Single substitutions in a nanobody designed against a cystatin domain-containing protein

The target, a cystatin domain-containing protein or one domain of it, had this sequence: MAGGWNLKEISSKLPEDVEKGFKEVTQHLVGASYEPVLYAGSQVVAGFNYMIICKQILSDKDATEHLVKLVINVFNEKWSIVDIDEIV

The starting binder, a nanobody of 115 residues, had this sequence: EVQLVESGGGLVQAGESLRLSCAASGSIASANFAGWYRQPPGKQREGVAAITSNGITFYAESVKGRFAISKANAKNTVYLQMNSLRPEDTAVYYCKVYINGRTYWGQGTQVTVSS

Predicted structure:
Amino acid sequence: MAGGWNLKEISSKLPEDVEKGFKEVTQHLVGASYEPVLYAGSQVVAGFNYMIICKQILSDKDATEHLVKLVINVFNEKWSIVDIDEIV
Amino acid sequence: EVQLVESGGGLVQAGESLRLSCAASGSIASANFAGWYRQPPGKQREGVAAITSNGITFYAESVKGRFAISKANAKNTVYLQMNSLRPEDTAVYYCKVYINGRTYWGQGTQVTVSS
Repeated sequence: MAGGWNLKEISSKLPEDVEKGFKEVTQHLVGASYEPVLYAGSQVVAGFNYMIICKQILSDKDATEHLVKLVINVFNEKWSIVDIDEIV
Repeated sequence: EVQLVESGGGLVQAGESLRLSCAASGSIASANFAGWYRQPPGKQREGVAAITSNGITFYAESVKGRFAISKANAKNTVYLQMNSLRPEDTAVYYCKVYINGRTYWGQGTQVTVSS
């Protein structure tokens, strides 16, 4: 079972290594772009999970926006998306 | 363990305002986000508004310009000001707080807007 979330690092800016990972996992996604709003913490797992609250902007004609919770993971220097949950 | 209690719902006429409150039994200052959700009769629950720990607000398109979310950390309370209410805003409104990987929901408060 994963440990609790470390919230002491909550910030409007992503840490440098987290920002790199965020770009790697989001820059080639089709159908939406993601803009970080809040770095919401980290969690020790097999590696680390990072929680990032984002504005999601869909590539439809209205540029539909949602607020989402994105969790990304780094393990053995590889970044992946764990979860994207709609907030609003 | 955090408990959430909503209040402020009721029956109003179209065009009127209501202010919902969501009182938390513990600190919400470190919550990643808090939000308001609603379940219209016979429909799925939908997001209405959210506020992040750094104060960024976000709204569903259907309520932009009419609703305002806020929070008072010192009072452990989240608010939803609902102006220019319409019959389609009729729903049970729920407060949600997301803290340290855990989701907490209130019991809901009924809002009914008559034409």

The site lay mainly on the target's strands, where Val37, Leu38, Ala40, Met51, Ile53, Leu67, Ile87 and Val88 formed a hydrophobic surface. Lys55, Glu65, His66 and Lys69 added polar and charged groups, and Leu7, Ile10 and Ser12 contributed from loops. The nanobody met the target with Asn32 and Phe33 of CDR1, Tyr37 of the framework, Thr52, Asn54, Ile56 and Phe58 of CDR2, and Tyr98 and Asn100 of CDR3. Residues are numbered sequentially along each chain, not by an antibody scheme.

Every structure and binding outcome described here came from computation rather than experiment. Each round made one substitution in the current lead, the best design up to that point, and compared the two.

Round 1 introduced Y59E into CDR2, and predicted affinity increased relative to the starting design. Both tyrosine and glutamate only grazed target Val88, so the direct contact explained little. Elsewhere, binder Lys64 gained a salt bridge with target Glu65, while binder Asn100 lost its hydrogen bond to the backbone of target Trp5. The benefit may therefore have been indirect, arising from the new charge pair. Y59E was carried forward.

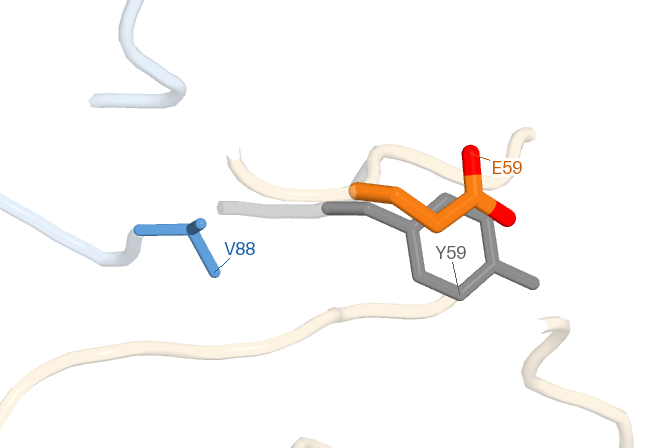
Y59E beside target Val88, with the old side chain in gray, the new one in orange and the target in blue. The close-ups each come from a single predicted structure, whose polar contacts are dashed; some don't hold up in repeat predictions, and the text doesn't count them.

In round 2, Y98V in CDR3 made the binder stick much less tightly in the model. Tyr98 had rested against target Met51 and Lys69, whereas valine kept no lasting contact with the target. A tyrosine ring offers a broad face to the flexible chains of methionine and lysine. Valine, though hydrophobic, was probably too short to reach them.

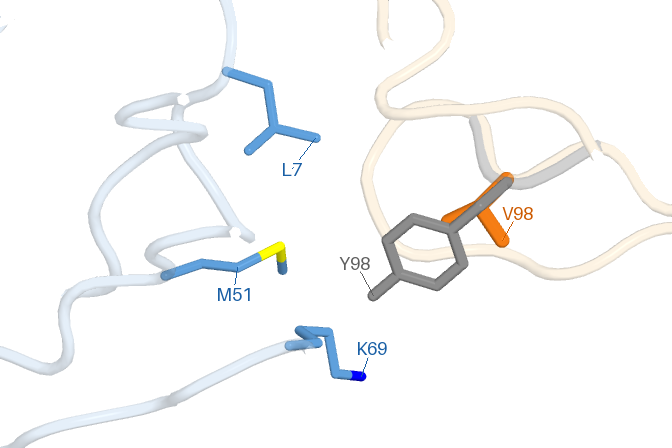
Y98V with target Leu7, Met51 and Lys69.

In round 3, N54Y in CDR2 produced far looser predicted binding than the current lead. Asn54 had formed a hydrogen bond to the backbone of target Val37 and lain against Leu38. Tyrosine kept the Leu38 contact and spread over target Ile10, Ser11 and Ser12, but the hydrogen bond disappeared. The added surface apparently could not make up for a small amide placed to meet the target's main chain.

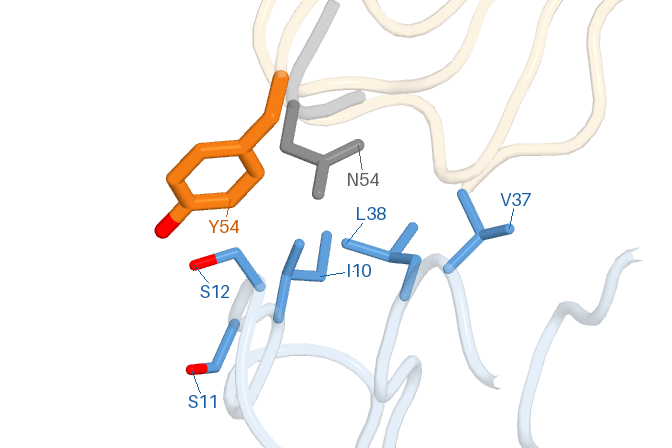
N54Y among target Ile10, Ser11, Ser12, Val37 and Leu38.

Round 4 placed N100G in CDR3, and predicted affinity rose above that of the current lead. Asn100 by then only brushed target Leu7, and glycine made similarly faint contact with Trp5, Leu7 and Met51. Binder Asn32, meanwhile, gained packing against target Ala40. Removing a side chain that did little may have let the neighboring loops settle closer to the target. The current lead became Y59E/N100G.

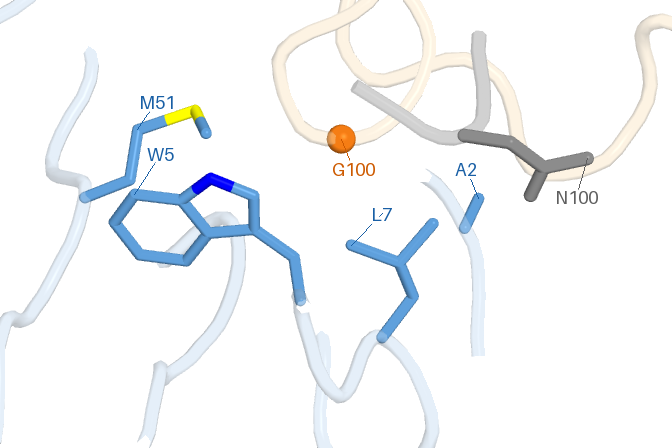
N100G near target Trp5, Leu7 and Met51.

With R102S in round 5, the binder was predicted to hold the target about as tightly as before. Neither arginine nor serine at this CDR3 position made a persistent contact, which was consistent with the loss of a long, charged side chain mattering little. The substitution was not retained.

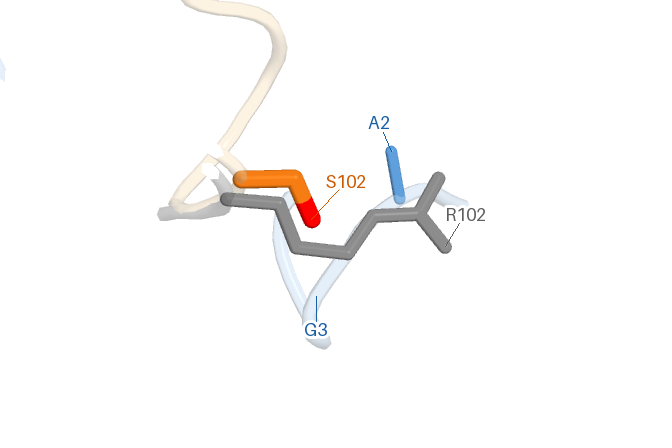
R102S with target Ala2 and Gly3.

G100F, in round 6, gave looser modelled binding than the current lead. Phenylalanine pressed against target Trp5 and Leu7, which glycine had only skimmed along with Met51. Such hydrophobic pairing would ordinarily seem favorable, and the contacts alone did not account for the decline. The ring may have been awkward for the loop to accommodate.

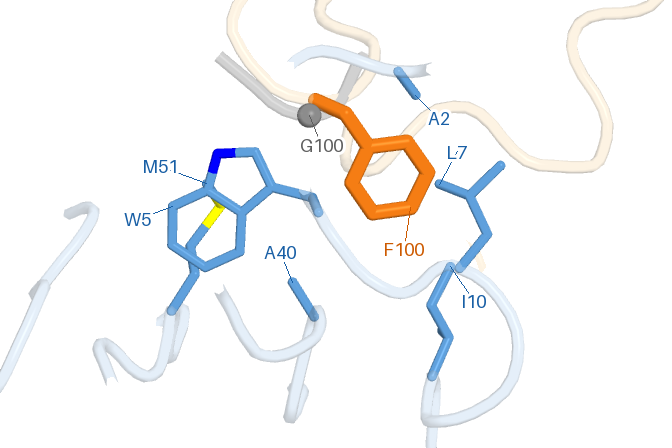
G100F with target Trp5, Leu7, Ile10, Ala40 and Met51.

Round 7 tested G100S, and predicted affinity decreased relative to the current lead. Serine remained in marginal contact with target Trp5 and Leu7, but no longer with Met51. Since so small a residue was also unfavorable, bulk could not be the whole explanation at this position. Glycine adopts backbone angles that are difficult for other residues, and that freedom may have helped in this version of the binder. Gly100 stayed.

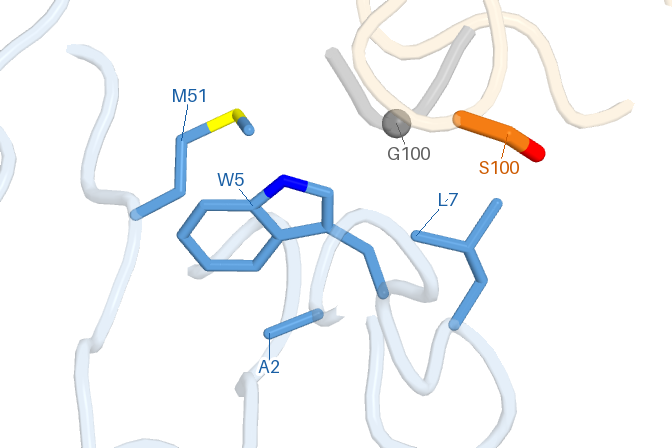
G100S near target Trp5, Leu7 and Met51.

In round 8, S53D in CDR2 left the binder with a much weaker predicted hold on the target. Ser53 had sat in light contact with target Ile10 and Leu38. The variant could not be placed reliably on the target, so its contacts were unknown. A plausible cause was the cost of stripping water from a carboxylate beside hydrophobic side chains that offered no compensating charge.

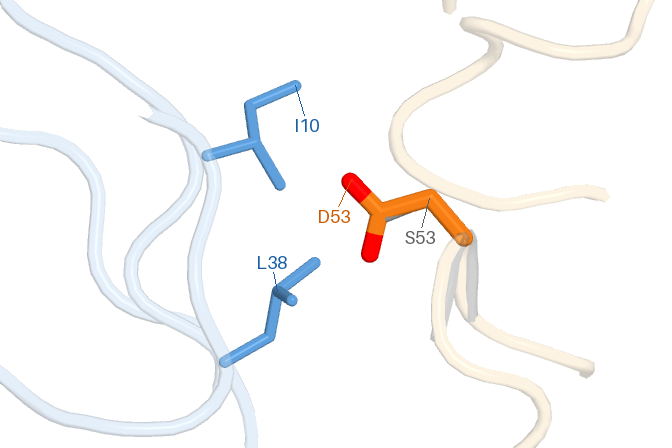
S53D laid onto the earlier design's pose, beside target Ile10 and Leu38.

F33R in CDR1, the substitution of round 9, produced far looser predicted binding. Phe33 had lain against target Ile53 and Ile87, a natural setting for an aromatic ring. With arginine there, modelling yielded no trustworthy arrangement of the complex. The change probably both removed useful packing and brought a positive charge onto a nonpolar surface.

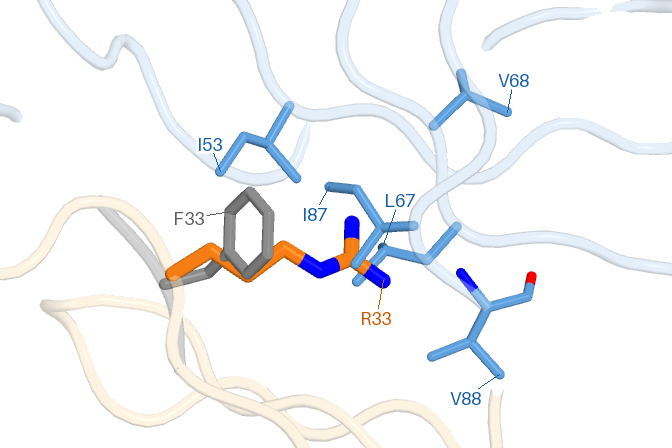
F33R laid onto the earlier design's pose, with target Ile53, Leu67, Ile87 and Val88.

Round 10 put G55D into CDR2, and predicted affinity roughly matched that of the current lead. Neither residue engaged the target in any sustained way. The contrast with S53D suggested that this loop could carry a negative charge where it stood clear of the target. With no gain, the lead kept Gly55.

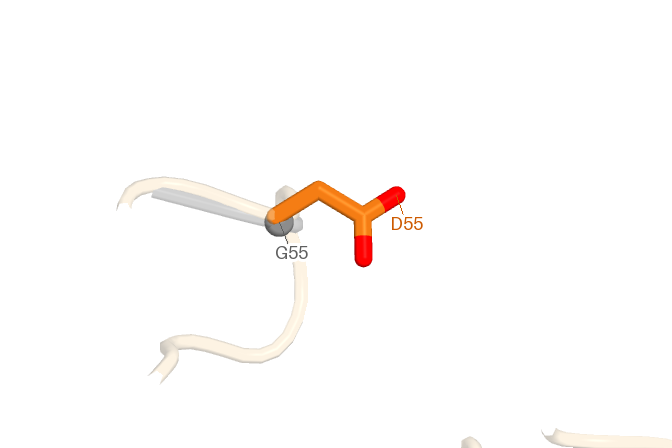
G55D, with no target residue close enough to be drawn.

In round 11, N54F made the binder stick less tightly in the model. In the current lead, Asn54 formed hydrogen bonds to target Ser12 and the Val37 backbone and lay against Leu38. Phenylalanine covered target Ile10, Ser11, Ser12 and Leu38, as tyrosine had, but its ring could supply neither bond. The penalty was milder than for N54Y, although the leads differed. Both results suggested that well-placed hydrogen bonding mattered more here than contact area.

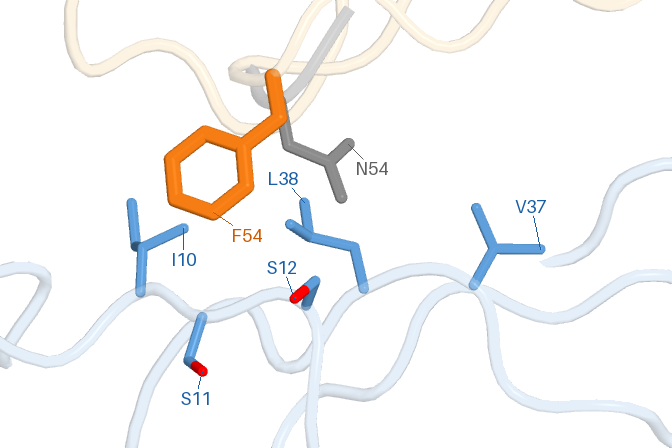
N54F among target Ile10, Ser11, Ser12, Val37 and Leu38.

N32V in CDR1, made in round 12, produced tighter predicted binding than the current lead. Asn32 had touched target Ala40 and Met51 and formed a hydrogen bond to the Ala40 backbone. Valine gave up that bond and nestled against Ala40 and Ile53. Binder Ser53 gained packing against target Ile10, while binder Phe33 and Thr52 lost theirs against target Ile53. A compact nonpolar side chain seemed to suit this hydrophobic spot better than an amide, even one with a bonding partner. The current lead became Y59E/N100G/N32V.

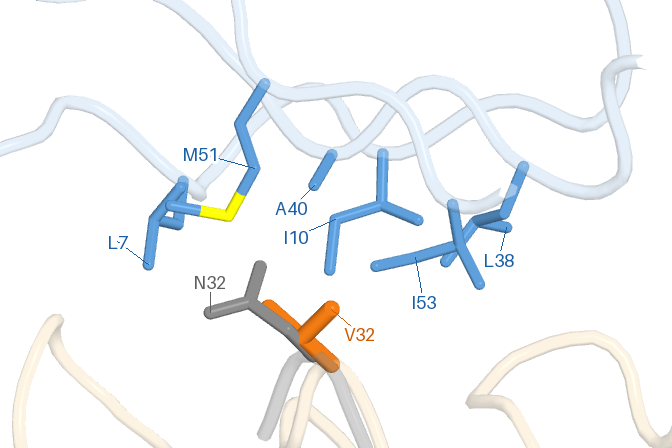
N32V with target Leu38, Ala40, Met51 and Ile53.

Round 13 introduced Y98R, and predicted affinity fell far below that of the current lead. Tyr98 had been resting on target Met51. Arginine instead lay along target Lys69, bringing like charges together, and binder Ser53 lost its packing against target Ile10. Repulsion probably contributed, but uncharged valine had also fared badly here. What the two variants shared was the loss of the aromatic ring against Met51.

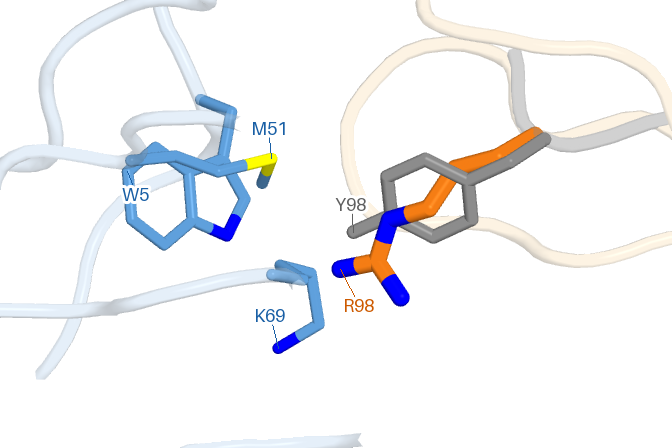
Y98R with target Trp5, Met51 and Lys69.

With F33Y in round 14, the binder was expected to stick much as before. Tyrosine lay against target Ile87 just as phenylalanine had. Taken with F33R, this suggested that the ring was the useful feature and that an added hydroxyl was merely tolerated. Phe33 was kept.

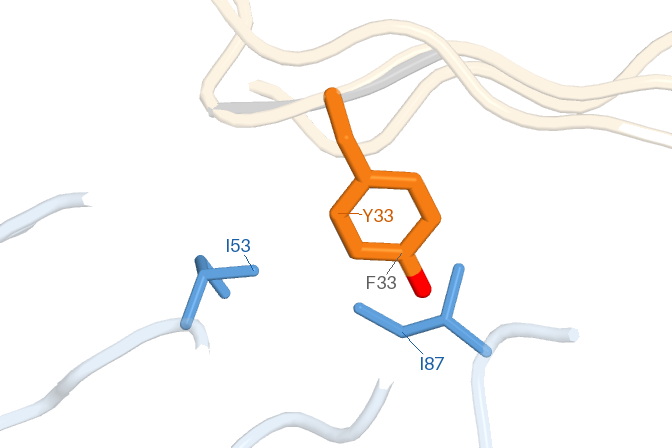
F33Y beside target Ile53 and Ile87.

In round 15, V32F produced much looser computed binding than the current lead. Where valine had met target Ala40 and Ile53, phenylalanine reached Leu7, Ile10, Ala40 and Met51. Binder Phe33 and Thr52 regained packing against target Ile53, and binder Ser53 lost it against Ile10, reversing the shifts seen with N32V. The ring was probably too large for the space and altered how the loops sat on the target, so hydrophobicity alone did not appear sufficient.

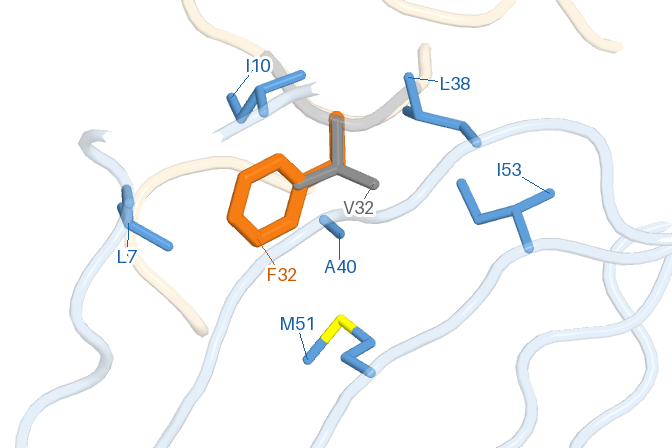
V32F with target Leu7, Ile10, Ala40, Met51 and Ile53.

Round 16 restored the original asparagine with G100N, and predicted affinity was about level with the current lead. Both residues made only glancing contact with target Leu7. Glycine had been preferred in round 4, but the lead had since acquired Val32. Its advantage may thus have depended on the residue at position 32, although these faint contacts did not show how. Gly100 remained in the lead.

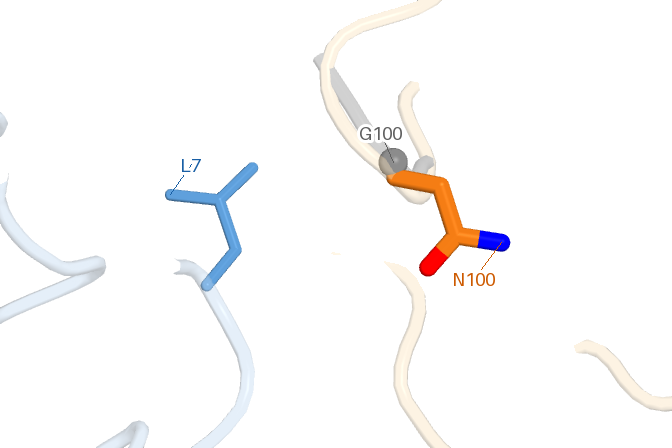
G100N beside target Leu7.

In round 17, T103S in CDR3 left the binder's predicted grip essentially unchanged. Neither threonine nor serine maintained contact with the target, so the missing methyl group had no obvious interaction to disturb. The substitution was not carried forward.

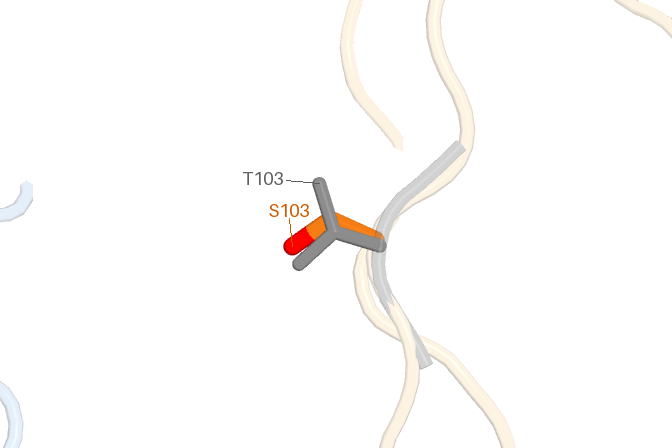
T103S, with no target residue near enough to be drawn.

F58I in CDR2, tested in round 18, gave modelled binding about equivalent to the current lead. Phe58 had spanned target Lys55, Glu65, His66, Leu67 and Val88, of which isoleucine retained Lys55 and Leu67. Binder Ala50 now met target Val88 and binder Thr52 met target Leu67, while binder Ser53 lost its packing against target Ile10. Neighboring residues seemed to compensate for the smaller side chain. The lead kept Phe58.

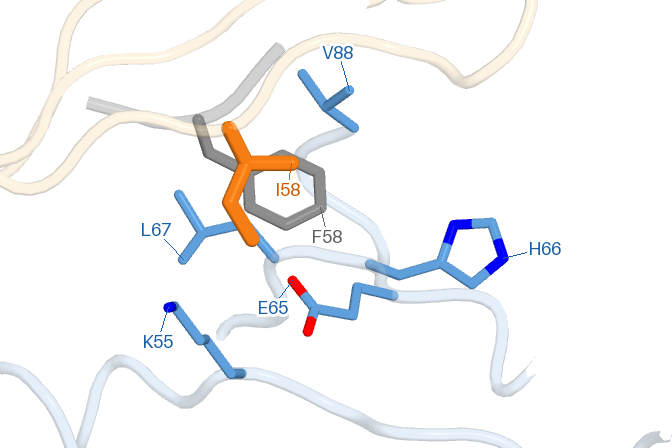
F58I with target Lys55, Glu65, His66, Leu67 and Val88.

Round 19 placed T52Y in CDR2, and predicted affinity dropped sharply relative to the current lead. Thr52 had been in loose contact with target Val37, Leu38, Ile53 and Leu67, and the variant gave no dependable model of the complex. Light contact on several sides may have marked a confined space, with room for threonine but not for a tyrosine ring.

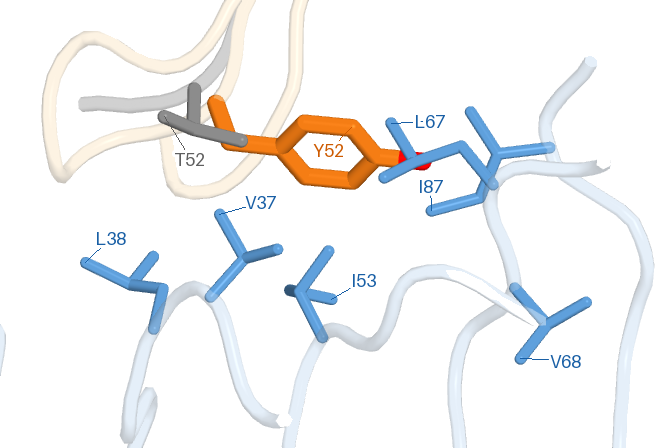
T52Y laid onto the earlier design's pose, with target Val37, Leu38, Ile53 and Leu67.

The best design overall was N32V/Y59E/N100G, which had a confidently modelled interface and was predicted to bind far better than the starting nanobody. Its sequence was: EVQLVESGGGLVQAGESLRLSCAASGSIASAVFAGWYRQPPGKQREGVAAITSNGITFEAESVKGRFAISKANAKNTVYLQMNSLRPEDTAVYYCKVYIGGRTYWGQGTQVTVSS

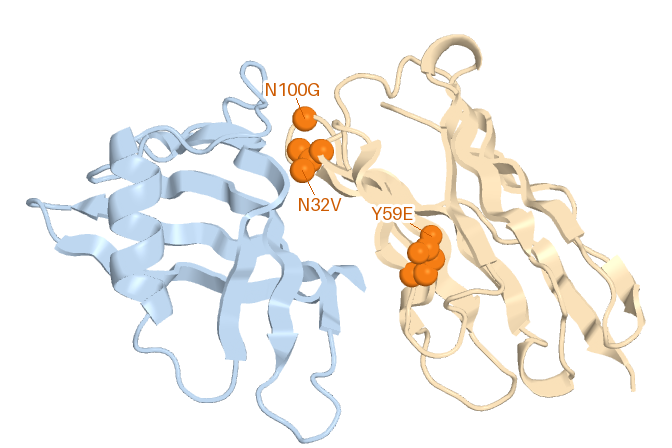
The whole final complex, with the target in pale blue, the binder in pale orange and the side chains that differ from the start as orange spheres.

The predictions favored a binder that covered the target's hydrophobic strands with side chains of well-matched size. These were a compact valine at binder position 32 against target Ala40 and Ile53, phenylalanine or tyrosine at 33 against Ile87, and tyrosine at 98 against Met51. Position 58 accepted either phenylalanine or isoleucine against target Lys55 and Leu67. The favored polar anchor was binder Asn54, hydrogen bonded to target Ser12 and the Val37 backbone. Binder Tyr37 also bonded to the target Ile87 backbone and binder Ile56 rested on target Val37, though neither was varied. Glutamate at binder position 59 appeared to help indirectly, as did glycine at 100, although asparagine did about as well once Val32 was present.

The predictions disfavored large rings at binder positions 32, 52, 54 and 100, serine at 100, and loss of the ring at 98. They also disfavored charge where the binder met nonpolar or like-charged target residues, as with aspartate at 53 and arginine at 33 or 98. The substitutions tried at 55, 102 and 103, away from the target, made little difference. Across the site, the models rewarded fit and suitable chemistry more than a larger area of contact.